The target is a limonene-1,2-epoxide hydrolase domain-containing protein from Mycobacteriaceae.

Target sequence: MSPEEVVRAELNAWGHRDVDEIVSHFSTDAVWENVPLGIANGHGEIRYMAKQYIDRISHFECEIRNLAAAGGVVLTERVDRFVFDGTPVDARCMGAFEITGDKISAWRDYFDSHH

Starting minibinder sequence: GLRRLILAVVTGPRSADLTEEQIRELVRVAEKVLREDPELLEMFRRNIRRQIRAIKESTNPAIRLMGRGLARANLRSIANA

All structures and effects on binding were computed rather than measured, so they may not hold in reality.

The first variant carried Met66→Ala in helix 4 of the binder, where the methionine lay against the target's Leu37, Phe82 and Phe84. It ranked far lower than the starting design, which remained the baseline. The variant could not be placed reliably on the target. A long, flexible methionine can mould itself to a hydrophobic patch, and the methyl group of alanine probably left much of this one uncovered.

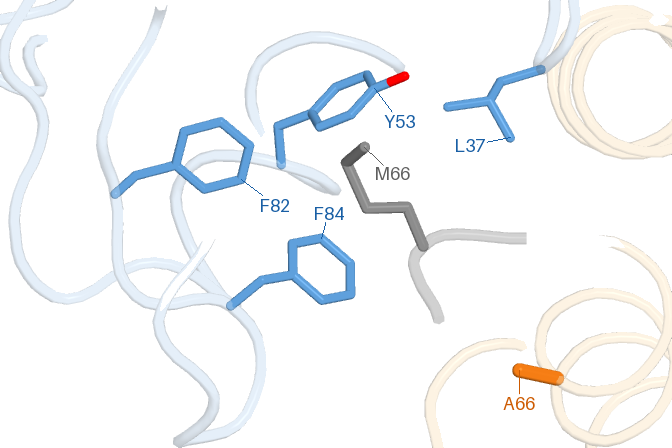
Met66→Ala, overlaid on the baseline pose near target Leu37, Phe82 and Phe84, with the old side chain gray, the new one orange and target residues blue. The close-ups each come from a single predicted structure, whose polar contacts are dashed; the text goes by what most predictions agree on, which may be fewer bonds.

In helix 3, Met43→Ile replaced a side chain that touched the target's Glu45, Tyr48 and Met49. Predicted affinity was essentially unchanged, and the mutation was not kept. Isoleucine still met Glu45 and Tyr48 but missed Met49, while binder Ala73 gained contact with target Gln52. A shorter, branched hydrophobic residue apparently sufficed here.

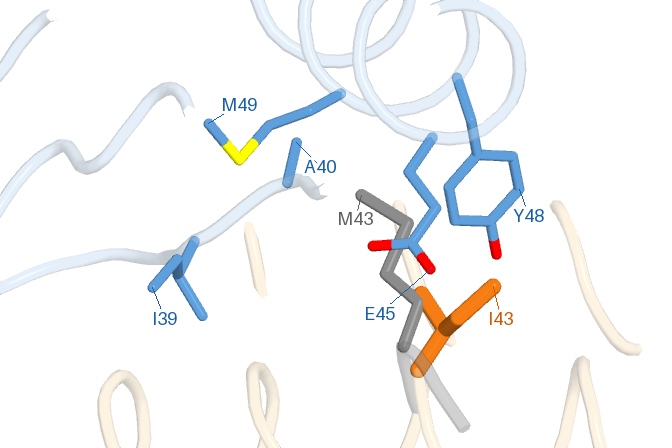
Met43→Ile beside target Glu45, Tyr48 and Met49.

Arg50→Val, also in helix 3, removed an arginine that formed a salt bridge with target Glu33, hydrogen-bonded to the backbone of Val35 and lay along Pro36, Leu37 and Gly38. Computed binding went down. Valine reached only Leu37. Binder Glu39, Leu40 and Met43 also lost contacts, and although binder Ser77 met target Tyr48, binder Arg72 came near the like-charged target Arg56. Valine was probably too short to cover this stretch, and it had no polar group to offer Glu33.

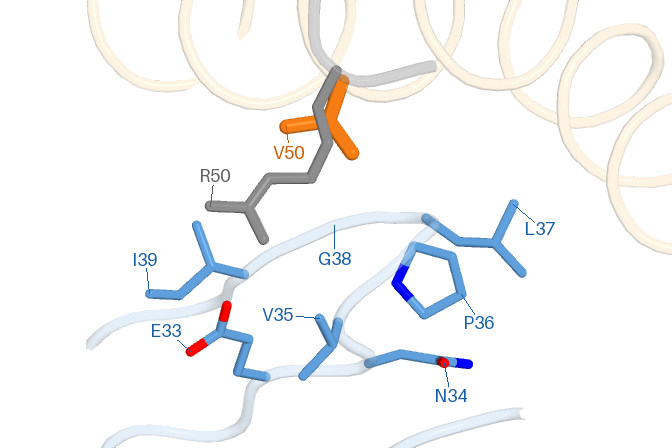
Arg50→Val along the target segment from Glu33 to Ile39.

Leu65→Ala shortened a helix 4 residue that rested on the target's Phe84 and Thr87. The predicted effect was negative. Alanine only grazed those residues, which suggests that the bulk of leucine was needed to bury the surface around Phe84.

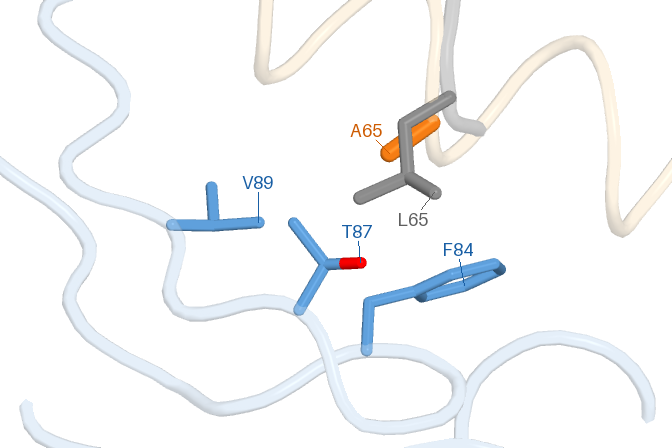
Leu65→Ala near target Phe84, Thr87 and Val89.

The next variant combined Arg50→Gln with Asn74→Thr. The arginine had paired with target Glu33, whereas the asparagine, in helix 4, made only slight contact with target Tyr48. This combination ranked lower than the baseline, and its position on the target was uncertain. Neutral glutamine cannot form a salt bridge and may have covered less surface, but its effect could not be separated from that of the threonine.

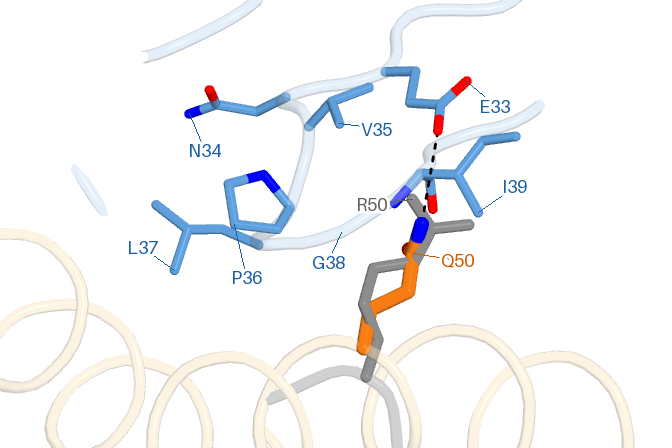
Arg50→Gln beside target residues Glu33 to Ile39.

Arg46→Tyr and Asn47→His altered neighbours in helix 3. Arg46 had formed a salt bridge with target Glu45, and Asn47 had touched target Gly38 while hydrogen-bonding to the backbone of Ile39. Predicted affinity was much lower, and no dependable binding arrangement emerged. Tyrosine removed the charge pairing, and the histidine ring may not have matched the geometry of the backbone bond. Either could have been responsible.

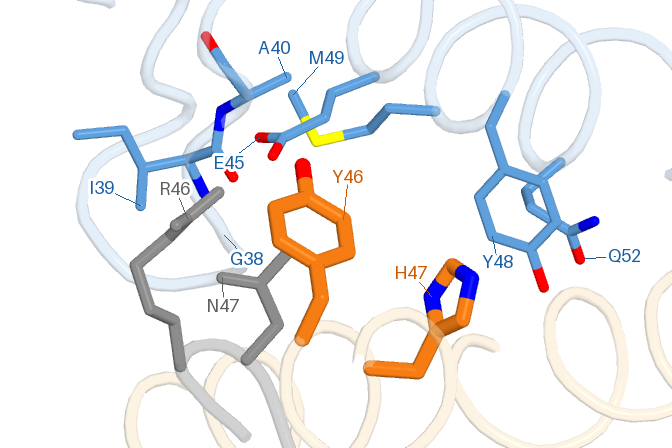
Arg46→Tyr and Asn47→His, overlaid on the baseline pose near target Gly38, Ile39 and Glu45.

Asn47→Tyr changed the same backbone-binding asparagine, now together with Ala62→Val at a helix 4 site that lightly brushed target Val89. Computed binding went down sharply. The modelled complex was too uncertain for contacts to be assigned. A large aromatic ring plausibly fitted poorly where a small amide had approached the target backbone, though the added bulk of valine may also have mattered.

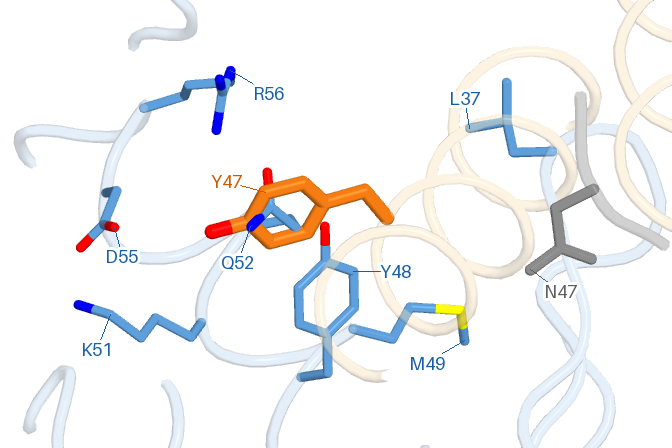
Asn47→Tyr, overlaid on the baseline pose, with target residues including Leu37, Tyr48, Met49 and Gln52.

Met43→His was paired with Ile63→Leu. The methionine had contacted target Glu45, Tyr48 and Met49, and the isoleucine, in helix 4, sat against target Pro36, Leu37 and Phe111. The variant ranked about level with the baseline and was not adopted. His43 touched only Glu45, to which it hydrogen-bonded, while Leu63 kept the isoleucine's partners and added target Ser113. Elsewhere, binder Ser58 and Thr59 bonded to the Ser113 backbone and binder Arg72 paired with target Asp85, but binder Glu39 and Leu40 lost contacts. The gains and losses may have cancelled.

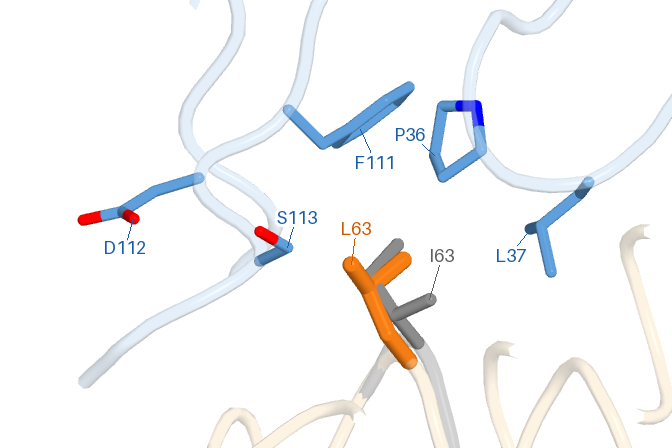
Ile63→Leu among target Pro36, Leu37, Phe111 and Ser113.

In helix 4, Leu65→Arg and Asn74→Val replaced the leucine lying on target Phe84 and Thr87 and the asparagine at the edge of target Tyr48. The predicted effect was strongly negative, with no well-defined placement of the binder. A charge on a largely nonpolar surface was a likely cause, in keeping with the earlier cost of shortening Leu65, although the valine was never tested alone.

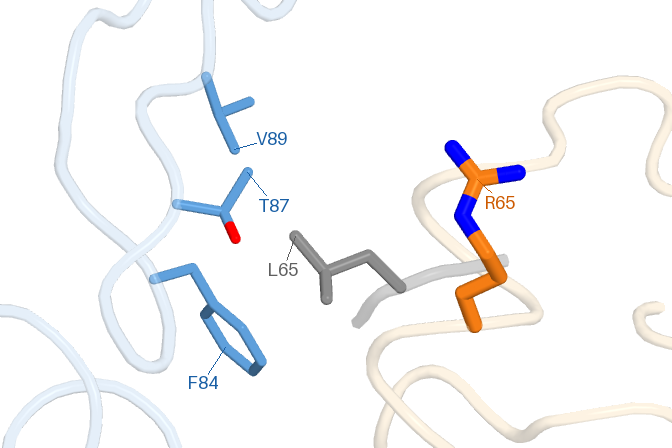
Leu65→Arg, overlaid on the baseline pose near target Phe84, Thr87 and Val89.

Ala73→Arg lengthened a helix 4 residue that had only marginal contact with the target's Gln52 and Arg56. This variant ranked far lower. Its contacts could not be established, but the arginine may have crowded the site and brought a positive charge too near that of Arg56.

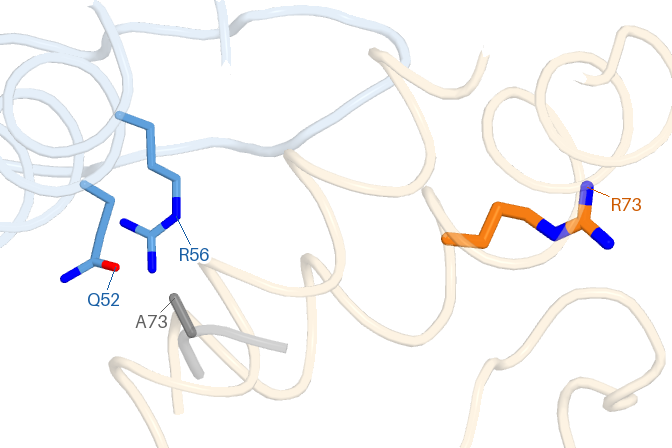
Ala73→Arg, overlaid on the baseline pose beside target Gln52 and Arg56.

Val10→Thr and Met66→Gln came together. Val10, in helix 1, had no persistent contact with the target, while Met66 covered the target's Leu37, Phe82 and Phe84. Predicted affinity was far lower, and the binder found no reliable docking position. Glutamine is close to methionine in size, so this result and the alanine variant together suggest that the patch required nonpolar character as well as reach. Threonine might also have disturbed the binder's own fold.

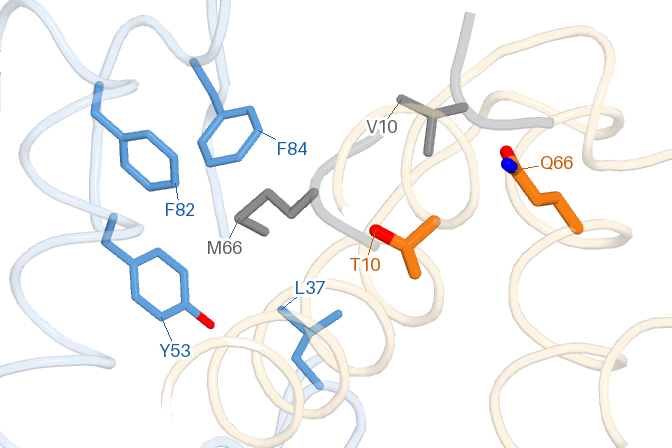
The Val10→Thr and Met66→Gln variant, overlaid on the baseline pose with target Leu37, Phe82 and Phe84.

Thr59→Tyr lay in the loop before helix 4, where threonine just reached target His114. Computed binding went down steeply, leaving the bound geometry unresolved. So slight an original contact did not explain the loss. The large ring may have clashed with the target's C-terminal residues or reshaped the binder loop.

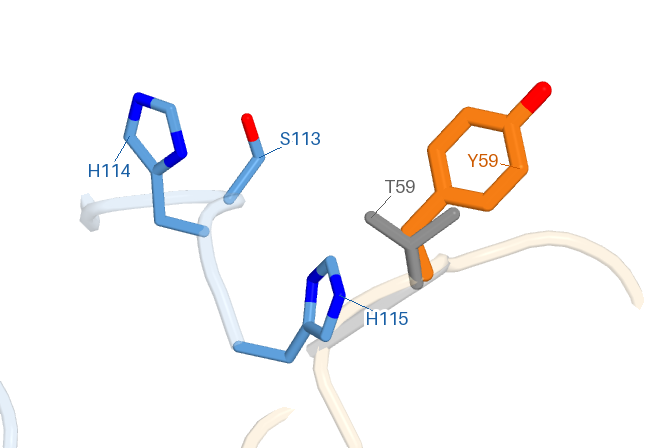
Thr59→Tyr near target Ser113, His114 and His115.

Glu39→Asp was combined with Arg50→Tyr. The binder's loop glutamate had touched target Gly44 and the like-charged Glu45, and the arginine had bridged to target Glu33 while running along Val35 to Gly38. The variant ranked higher and became the new baseline. Tyr50 hydrogen-bonded to Glu33 and lay across the target's Val35, Leu37, Gly38 and Ile39, whereas Asp39 made no lasting contact. Binder Ser77 gained a hydrogen bond to target Tyr48, and binder Arg72 paired with target Asp85, though close to target Arg56. Binder Leu40, Met43 and Asn47 lost some packing.

Unlike valine or glutamine, tyrosine offered both a broad nonpolar face and a polar tip, which may explain its fit. The shorter aspartate may also have eased repulsion from Glu45, so neither mutation could take the credit alone.

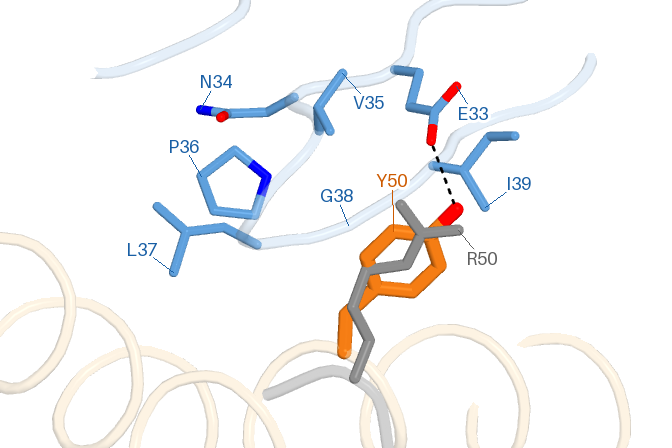
Arg50→Tyr against target Glu33, Val35, Leu37, Gly38 and Ile39.

On this new baseline, Ile23→Val trimmed one carbon from a helix 2 residue that had no regular partner on the target. The predicted effect was large and negative. Valine likewise stayed clear of the target, and the salt bridge from binder Arg72 to target Asp85 disappeared. The contacts gave little explanation for so large a change, but looser packing within the binder was one possibility.

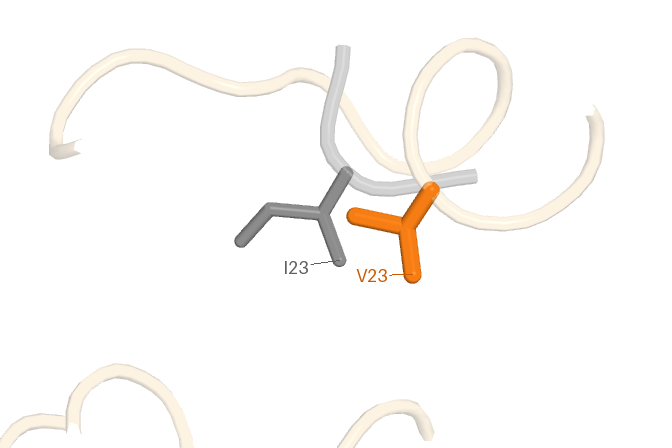
Ile23→Val, with no target residue near enough to be shown.

Ser77→Thr added a methyl group to a helix 4 serine that touched and hydrogen-bonded to target Tyr48. Computed binding stayed about the same, so serine was retained. Threonine remained against Tyr48 but made its hydrogen bond to target Gln52, apparently an even exchange.

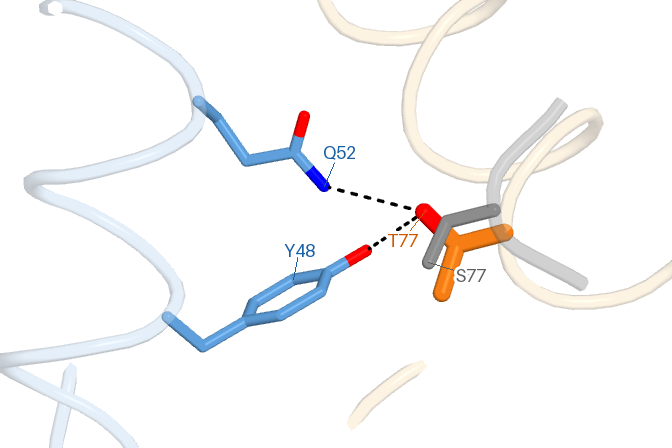
Ser77→Thr beside target Tyr48 and Gln52.

Asn47→Asp and Asn60→Ser replaced asparagines that hydrogen-bonded to the target backbone, at Ile39 and Asp112 respectively. Predicted affinity was lower. Both bonds gave way to glancing contact, binder Gln51 lost its bond to the backbone of target Leu37, and binder Met43 and Leu70 lost some packing. Aspartate lacks the amide's hydrogen bond donor and serine has less reach, so either change might have loosened the fit.

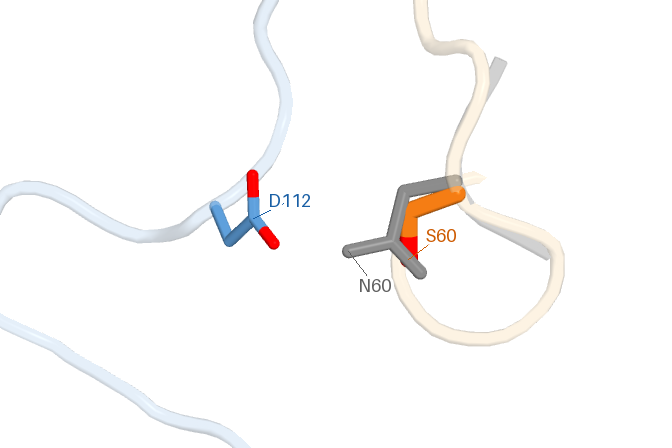
Asn60→Ser next to target Asp112.

Another variant joined Asn47→Arg to Leu70→Gln. The asparagine had bonded to the backbone of target Ile39, and the leucine, in helix 4, was nestled among target Leu37, Gln52, Tyr53 and Phe84. It ranked much lower than the baseline, and no trustworthy complex was obtained. Arginine may have been too long for the backbone contact, while glutamine brought a polar group into mostly hydrophobic surroundings.

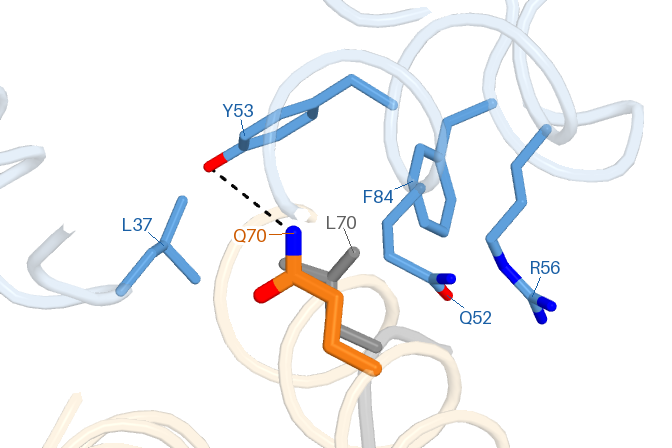
Leu70→Gln among target Leu37, Gln52, Tyr53 and Phe84.

Leu41→Pro changed the binder loop before helix 3, at a position with no sustained target contact. Computed binding went up greatly, and this variant became the baseline. Proline did not engage the target either, but binder Arg14 gained a hydrogen bond to the backbone of target Asp85, binder Phe44 settled on target Tyr48, and binder Asn47 regained contact with target Gly38. Binder Gly69 lost its backbone bond to target Arg56, and binder Arg72 no longer lay near that arginine or paired with Asp85. Because proline restricts backbone rotation, it may have held the loop in a shape that presented helix 3 more favourably.

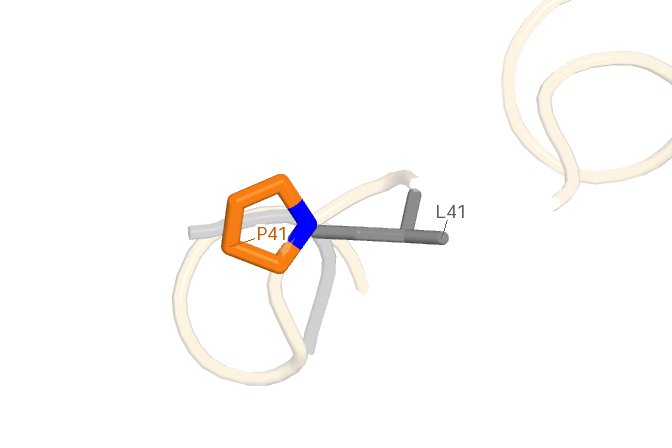
Leu41→Pro, with no target residue near enough to be shown.

Leu70→Gln was then made alone, with the leucine in this baseline touching target Leu37, Gln52 and Tyr53. The predicted effect was negative. Glutamine kept only the contact with Tyr53, probably because its amide was a poor partner for the nonpolar Leu37. The mutation thus carried a cost even without Asn47→Arg.

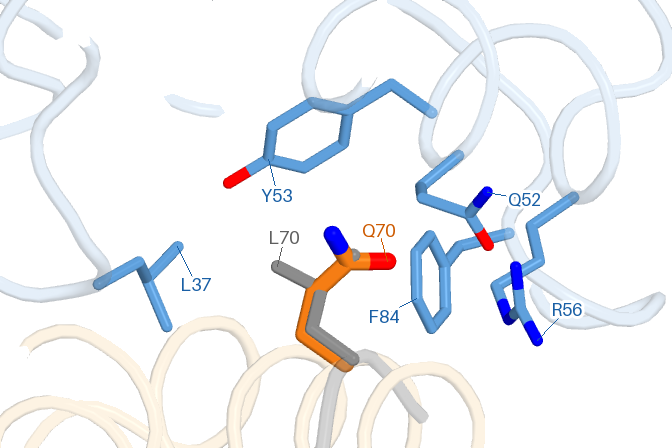
Leu70→Gln as a single mutation, near target Leu37, Gln52 and Tyr53.

The best design overall carried Glu39→Asp, Leu41→Pro and Arg50→Tyr. It ranked far higher than the starting design, and its interface was predicted with confidence.

Final sequence: GLRRLILAVVTGPRSADLTEEQIRELVRVAEKVLREDPDLPEMFRRNIRYQIRAIKESTNPAIRLMGRGLARANLRSIANA

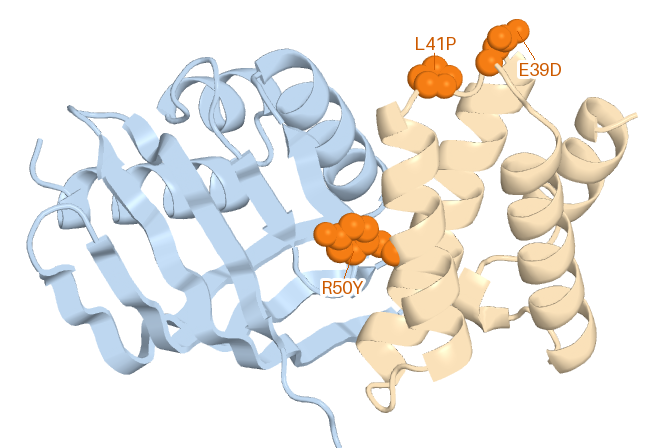
The final complex, with the target pale blue, the binder pale orange and the side chains of binder Asp39, Pro41 and Tyr50 as orange spheres.

Taken together, the predictions favoured a binder whose helix 4 covered the target's Leu37, Phe82, Phe84, Tyr53 and Phe111 with sizeable hydrophobic side chains. Single mutations supported Leu65, Leu70 and especially Met66, while position 63 appeared to accept isoleucine or leucine. In helix 3, the preferred design had Tyr50 lying along the target from Val35 to Ile39 and bonding to Glu33, with Arg46 opposite target Glu45. The binder's Asn47, Gln51 and Asn60 supplied hydrogen bonds to the target backbone. There was some latitude at binder position 43, and either small hydroxyl residue served at 77.

Away from direct contact, the predictions favoured Pro41 and Ile23 in the binder, with Asp39 accompanying Tyr50. They argued against small or polar residues over the hydrophobic patch, a short side chain at binder position 50, and bulky ones at 59 or 73. Replacing binder Asn47 also looked best avoided, although every such variant carried a second mutation.